Mutations in an antibody Fv against a bacterial four-helix bundle

The target is a four-helix bundle protein from bacteria, possibly one domain of a longer chain. Its site is mostly helical, with hydrophobic side chains bordered by polar and charged ones.

Target sequence: MKELSFGFALRVVKLCRFLEKEKKEYVLSRQLLKSGTAIGALIREAQQAESRADFIHKLSIALKEAHETEYWIDLLYQSQLIEKKGYESIKSTKNRRDNG

Starting Fv: VH: QVQLVQSGAEVKKPGSSVKVSCKASGGSTSEDFIHWVRQAPGQGLEWMGIILPAFQEKYYNQRFKGRVTITADESTSTAYMELSSLRSEDTAVYYCARQDLNSDDEPQLSVWGQGTLVTVSS VL: DIVMTQTPLSLSVTPGQPASISCRSSQSFLSKKRDTDVHWYLQKPGQSPQLLIYEVKSKASGVPDRFSGSGSGTDFTLKISRVEAEDVGVYYCMQDSGYFETFGQGTKLEIK

Structure prediction before any mutation:
């Protein structure tokens, strides 16, 4: 879930551009863009929360957006609008780690 | 039903650190808020801080800022609270508690760990 | 900090009689449209705290009907219509409207 930050938002933007240019898919792409970029913005707002209530509120909304984003990604994959490699890439939470 | 199981009692010297664990069983708590609350002997409850493990985001009681570190390991469903530079007044039972915002009936601290006694003695 | 002041700090009640515990906050919750940010916890002897009442008057799961909460502004009350032996313990009010949560000092309920 750390990857539901700015870096994840950039990957969402890239996927949305691919869907629009290569698949001519604009409806689901727009939904994905909205939900996927909102997560990082809300987390940044929560980092500057002035109260516990504000912190909880912002992060609770971020959780709902994360679930919505996952839904759109799953729908795109099950609808064969994105391939398994792209699906696994954007759903991945793990970077390769070099020992050394 | 989710249960929270905490690590065992500890005896510590002043100036040292303690790390208390809080393991969830019977369900995931990665999307729940985990709170830490302490209770000195014969005293009331004192809120220390909160974590949302899904994002690793934390918010601390300002009285503990700089001495308390709250973390979580999603792979083990375990949250941790570390208190550094221990003093005798840090002797207390330390509780973790779960807040599940998806429950309409209990939007507050409805599940508590059994508590961990930390004794700071020279 | 929002200070929550409980009275009394100790209460001894004959079984079957009512009990009332007061909690007063240092700040009014009405001005923030958050008059529901006061909650009650019970800590029975040797146990962890348990949620009793949330949002001033809503009973947590499994809480008997003899428990009720009320209040607004700065003054909040927990009432037990007929105290039973199982009700012994320390009662805490708590607010979660301020910068961080604060608890009252606690009220110890004992049976006469």
């Amino acid at each position: 879930m750390k990857e539901l930050s700015f870096g994840f938002a950039l990957r969402v933007v890239k996927l949305c551009r691919f869907l629009e240019k290569e698949k001519k898919e604009y409806v689901l792409s727009r939904q994905l863009l909205k939900s996927g970029t909102a997560i990082g913005a809300l987390i940044r707002e929560a980092q500057q929360a002035e109260s516990r209530a504000d912190f909880i509120h912002k992060l609770s909304i971020a959780l709902k957006e994360a679930h919505e984003t996952e839904y759109w990604i799953d729908l795109l994959y099950q609808s064969q609008l994105i391939e398994k490699k792209g699906y696994e890439s954007i759903k991945s939470t793990k970077n390769r780690r070099d020992n050394g | 039903q989710v249960q929270l199981v905490q690590s065992g009692a500890e005896v510590k010297k002043p100036g040292s650190s303690v790390k208390v664990s809080c393991k969830a069983s019977g369900g995931s708590t990665s999307e729940d808020f985990i709170h830490w609350v302490r209770q000195a002997p014969g005293q009331g409850l004192e809120w220390m801080g909160i974590i949302l493990p899904a994002f690793q985001e934390k918010y601390y009681n300002q009285r503990f800022k700089g001495r308390v570190t709250i973390t979580a390991d999603e792979s083990t469903s375990t949250a941790y609270m570390e208190l550094s530079s221990l003093r005798s007044e840090d002797t207390a039972v330390y509780y973790c508690a779960r807040q599940d915002l998806n429950s309409d009936d209990e939007p507050q601290l409805s599940v508590w760990g059994q508590g961990t006694l930390v004794t700071v003695s020279s | 900090d929002i200070v929550m002041t409980q009275t009394p700090l100790s209460l001894s009640v004959t079984p079957g009689q009512p009990a009332s515990i007061s909690c007063r906050s240092s700040q009014s919750f009405l001005s923030k449209k958050r008059d529901t940010d006061v909650h009650w916890y019970l800590q029975k002897p040797g146990q962890s705290p348990q949620l009793l009442i949330y949002e001033v008057k809503s009973k947590a799961s499994g809480v008997p009907d003899r428990f009720s909460g009320s209040g607004s502004g700065t003054d909040f009350t927990l009432k037990i219509s007929r105290v039973e032996a199982e009700d012994v313990g320390v009662y805490y009010c708590m607010q979660d409207s301020g910068y961080f949560e604060t608890f009252g000092q606690g009220t110890k309920l004992e049976i006469k």

HC and LC denote the binder's heavy and light chains, each numbered sequentially rather than by an antibody scheme. All structures and outcomes are predictions, with no experiment behind them.

At the start, HC CDR-H1 and CDR-H2 cover target I39, I43, F55, I56, L59, A62 and L63, while LC CDR-L3 meets target E50, S51 and R52. Each round mutates the running best, initially this Fv, and is compared with it.

1. HC F55→R, in CDR-H2, is predicted to weaken binding sharply. The phenylalanine lies against target M1, I39, I43, A62 and L63, and the arginine variant cannot be placed reliably. A charge is probably costly in such a nonpolar patch.

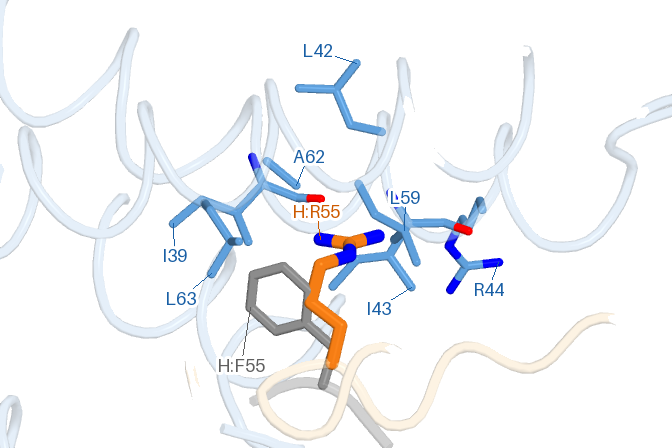
HC F55→R laid onto the earlier pose, with the old side chain gray, the new one orange, and target residues including I39, I43 and L63 blue. Throughout, dashed lines are the polar contacts of just the one model drawn; some don't hold up in repeat predictions, and the text doesn't count them.

2. LC G98→L, in CDR-L3, is inferior by the score. The glycine only grazes target S51 and R52, and with leucine the binding mode is uncertain. The loop may lack room for a side chain or depend on glycine's backbone freedom.

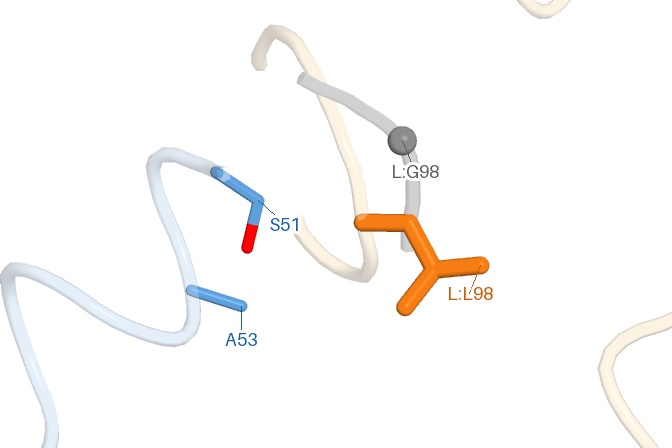
LC G98→L with target S51 and A53.

3. HC Q99→A, in CDR-H3, is far inferior by the score. The glutamine makes only glancing contact with target R52 and I56, and the variant has no dependable pose. So little contact does not explain so large a loss; a role in supporting the loop is possible.

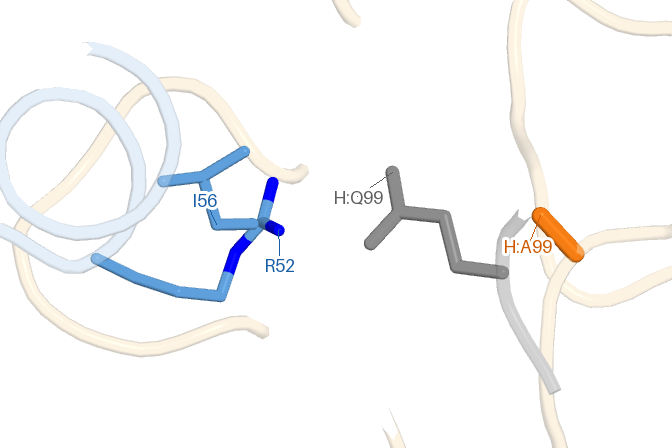
HC Q99→A laid onto the earlier pose, with target R52 and I56.

4. LC E101→Y, in CDR-L3, is predicted to weaken binding. The glutamate forms a salt bridge with target R52, which a neutral ring cannot reproduce. No reliable complex emerges, plausibly because of the lost charge, the added bulk or both.

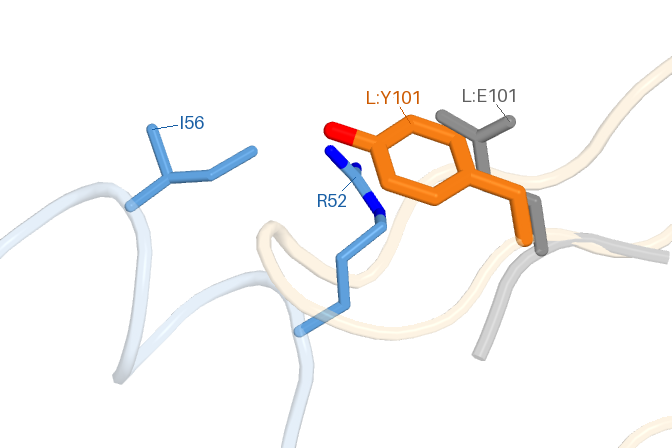
LC E101→Y overlaid on the earlier pose, with target R52 and I56.

5. HC E31→D, in CDR-H1, leaves predicted binding about level and is not kept. The shorter acid still touches target L63 and hydrogen-bonds to target H67, but no longer packs against that histidine. LC D96 also loses its backbone hydrogen bond to target R52, and LC Y99 its contact with target S51. These particular contacts appear to matter little.

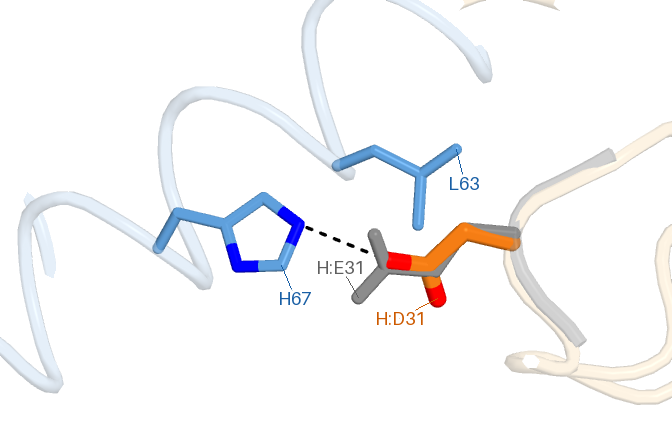
HC E31→D with target L63 and H67.

6. HC Q99→W is predicted to weaken binding greatly. A large ring replaces the glutamine that skims target R52 and I56, and the variant cannot be positioned with confidence. Since alanine also fares badly, this position may need glutamine's intermediate size or its polar amide.

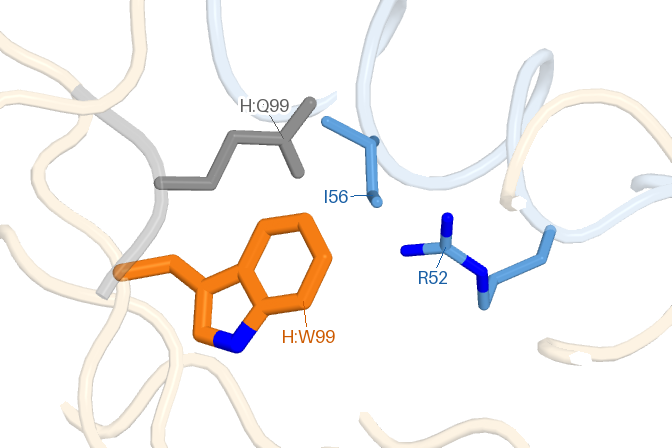
HC Q99→W with target R52 and I56.

7. HC E57→D, in CDR-H2, comes out inferior by the score. The glutamate runs along target I43, F55 and L59 and hydrogen-bonds to target Q47; the variant's pose is uncertain. Aspartate keeps the charge but is one methylene shorter, so reach is the likely requirement.

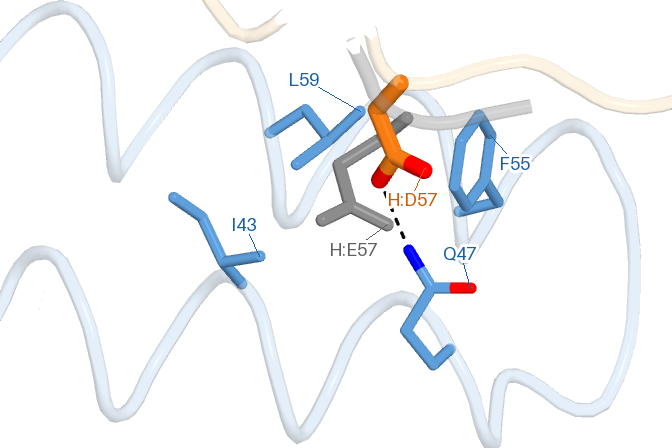
HC E57→D with target I43, Q47, F55 and L59.

8. HC F55→G is predicted to weaken binding. It removes the ring that covers the patch around target I39, I43 and L63, leaving no trustworthy pose. The loss is smaller than in round 1, suggesting that vacating this patch costs less than pushing a charge into it.

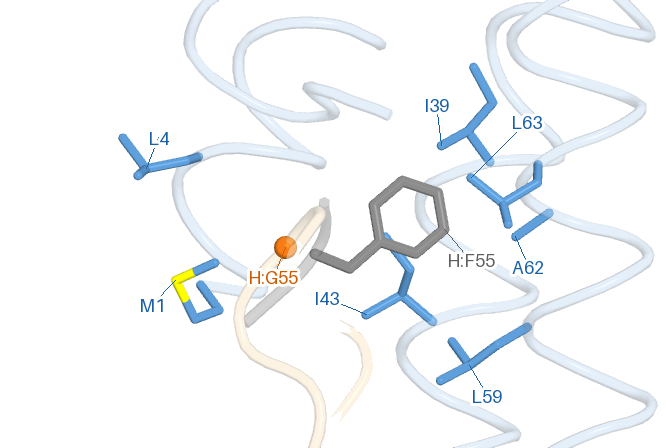
HC F55→G with target residues including M1, I39, I43, A62 and L63.

9. HC F33→P, in CDR-H1, is far inferior by the score. The phenylalanine rests on target F55, I56 and L59, and the proline variant has no reliable placement. Proline both removes the aromatic surface and constrains the backbone, and either could contribute.

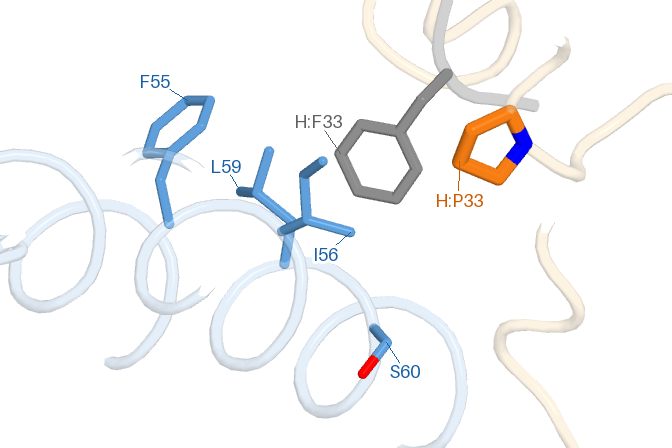
HC F33→P with target F55, I56, L59 and S60.

10. HC F33→M is predicted to weaken binding. Methionine reaches the same target F55, I56 and L59, and HC E57 gains packing against target Q47. The contacts alone do not account for the decline, though a flexible chain may fill this space less well than a flat, rigid ring.

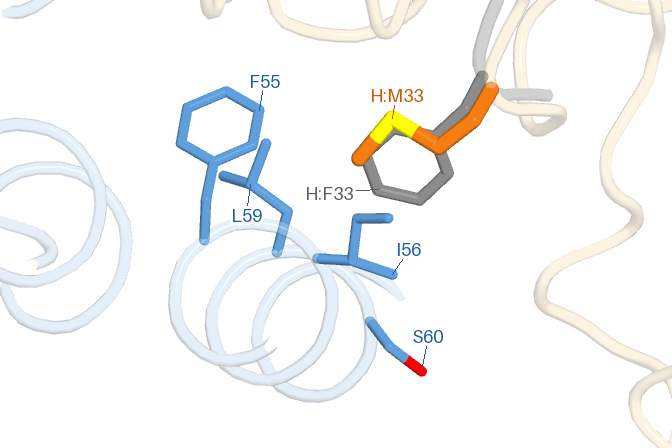
HC F33→M with target F55, I56, L59 and S60.

11. HC F33→Q is predicted to weaken binding severely. The ring's contacts with target F55, I56 and L59 give way to an uncertain pose. Glutamine is close to methionine in size, so its larger penalty points to polarity as a poor match for this surface. The starting Fv is still the running best.

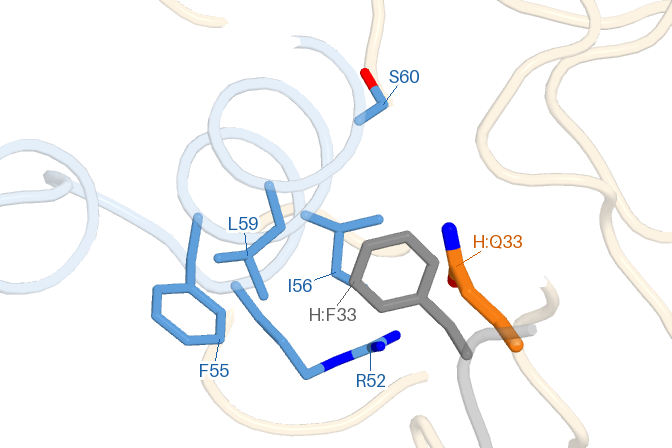
HC F33→Q with target R52, F55, I56, L59 and S60.

12. HC I50→V, in CDR-H2, is superior by the score and becomes the running best. Isoleucine touches target F55 and I56, whereas valine keeps only the former. HC H35 now meets target R52 and HC E57 packs against target Q47, while the two LC contacts lost in round 5 disappear here too. Trimming one methyl group may let the surrounding residues settle more comfortably on the target.

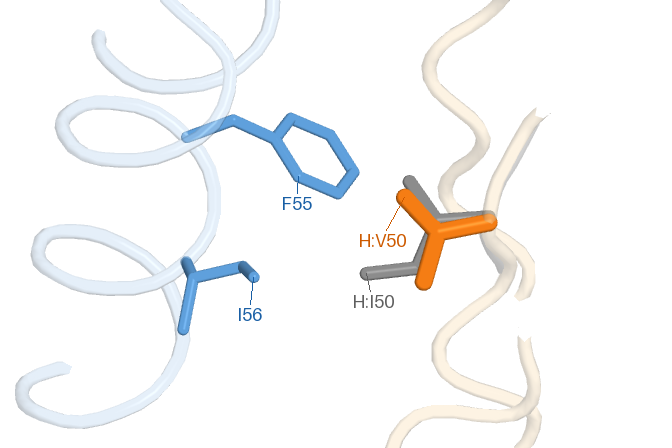
HC I50→V with target F55 and I56.

13. HC A54→P, in CDR-H2, is far inferior by the score. The alanine lightly brushes target L63 and R97, and no dependable complex is obtained with proline. Its restricted backbone may distort the turn that presents the neighbouring HC F55.

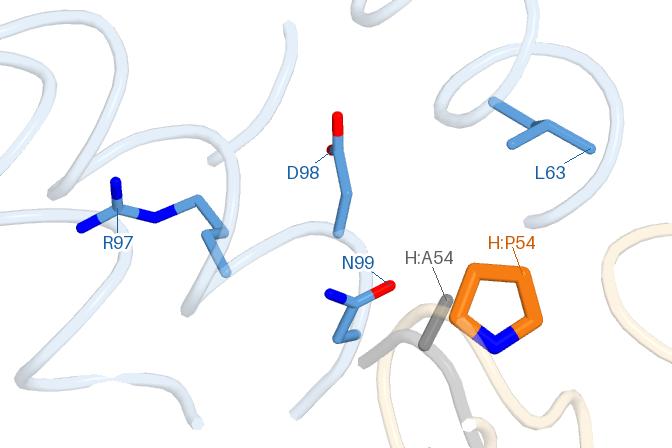
HC A54→P with target L63, R97, D98 and N99.

14. LC E101→D is predicted to strengthen binding and joins HC V50 in the running best. Aspartate preserves both the packing and the salt bridge with target R52, and HC E31 picks up packing against target H67. Read with round 4, this suggests that an acid suits the position and that the shorter one holds the arginine in a better geometry.

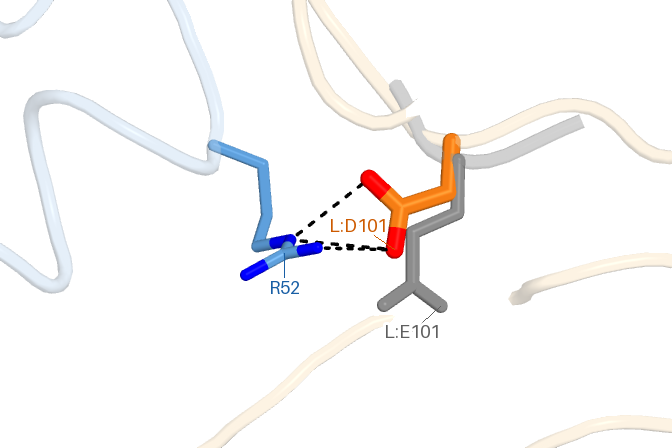
LC E101→D with target R52.

15. HC A54→R is superior by the score and is carried forward. In the running best entering this round, the alanine makes a backbone hydrogen bond to target R97. Arginine instead lies against target L63, with its charge close to target K94. Packing by its long aliphatic stem may outweigh the repulsion expected between two positive groups.

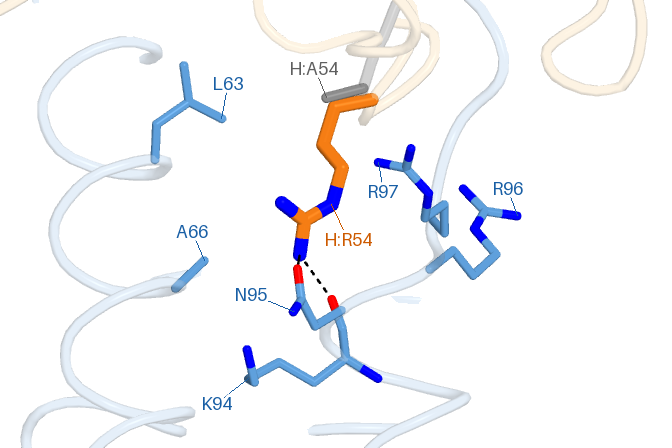
HC A54→R with target residues including L63, A66, K94 and R97.

16. HC R54→E is predicted to weaken binding sharply, so arginine stays. Glutamate still touches target L63, the like-charge pairing with target K94 is gone, and HC E74 gains a salt bridge to target R97. These changes look favorable and do not explain the result, which cautions against judging a position by one charge pair.

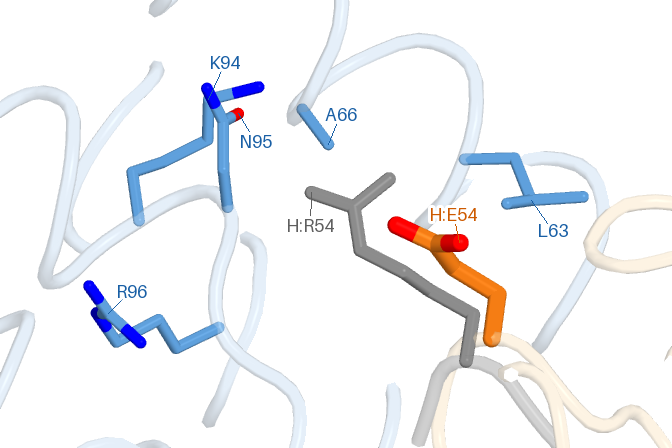
HC R54→E with target residues including L63, A66 and K94.

17. HC E106→L, in CDR-H3, is about even by the score and is not adopted. Neither side chain makes a lasting contact with the target, which probably explains why exchanging an acid for a hydrophobic residue has so little effect.

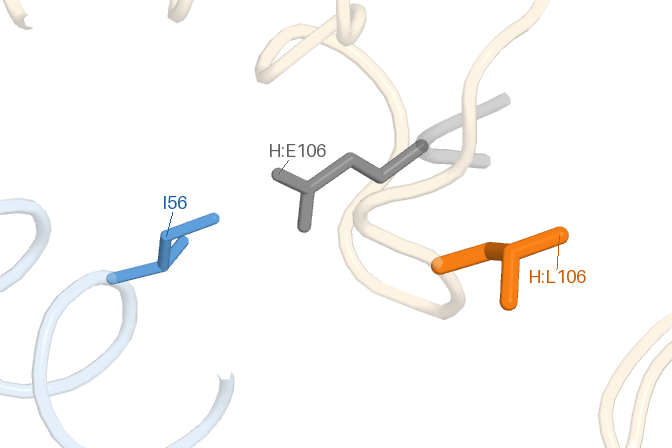
HC E106→L with target I56.

18. HC T29→R, in CDR-H1, leaves predicted binding essentially unchanged, and the running best stands. Neither residue engages the target consistently. HC F33 loses its contact with target F55, apparently at little cost.

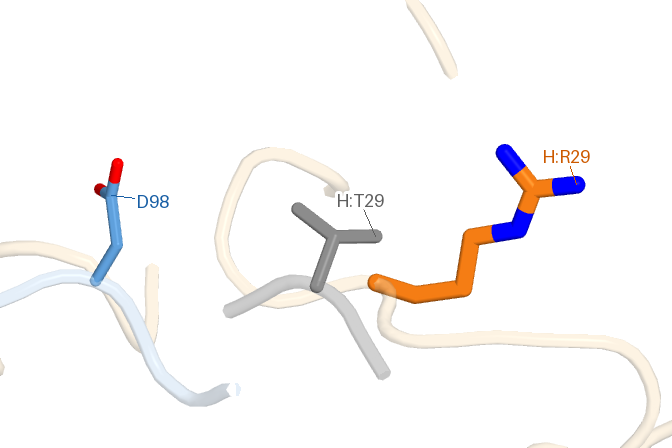
HC T29→R with target D98.

The best design overall is the one from round 15, carrying HC I50→V, HC A54→R and LC E101→D. It is far superior to the start by the score, and its interface is modelled with confidence.

Final Fv: VH: QVQLVQSGAEVKKPGSSVKVSCKASGGSTSEDFIHWVRQAPGQGLEWMGVILPRFQEKYYNQRFKGRVTITADESTSTAYMELSSLRSEDTAVYYCARQDLNSDDEPQLSVWGQGTLVTVSS VL: DIVMTQTPLSLSVTPGQPASISCRSSQSFLSKKRDTDVHWYLQKPGQSPQLLIYEVKSKASGVPDRFSGSGSGTDFTLKISRVEAEDVGVYYCMQDSGYFDTFGQGTKLEIK

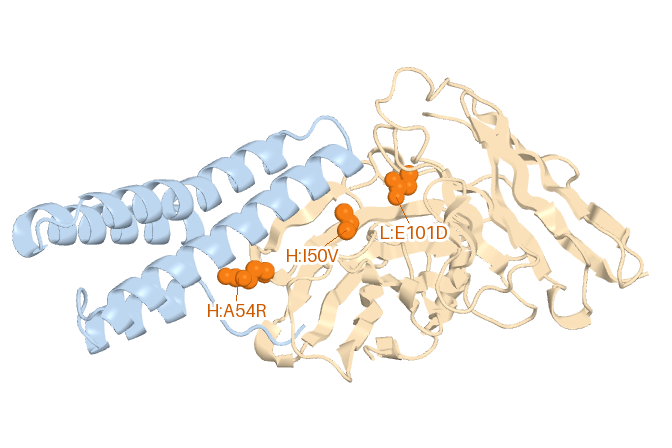
The whole final complex, with the target pale blue, the binder pale orange and the side chains that differ from the start as orange spheres.

Against this target, the predictions favor hydrophobic cover for the helical face. HC F33 sits on target F55, I56 and L59, and HC F55 on target I39, I43, A62 and L63; phenylalanine outperforms every replacement tried at both. HC L52, Y59 and L101 extend that cover, though they are untested. Nearby, side-chain length seems to matter: the smaller valine is preferred at HC 50, and the longer glutamate at HC 57, where it reaches target Q47. Arginine is the best residue tried at HC 54, for reasons the contacts leave unclear.

The predictions also favor acids around target R52. LC D96 and D101 form salt bridges with it, LC Y99 holds its backbone, and HC H35, W47 and V50 pack around it. Aspartate is preferred at LC 101, whereas either acid serves at HC 31 beside target H67.

The changes to avoid, by these predictions, are polar or charged replacements for the two phenylalanines, proline at HC 33 or 54, glutamate at HC 54 and tyrosine at LC 101. HC Q99 and LC G98 are best retained despite their slight contact with the target, while HC 29 and 106, which make no steady contact, tolerate the mutations tried without gaining from them.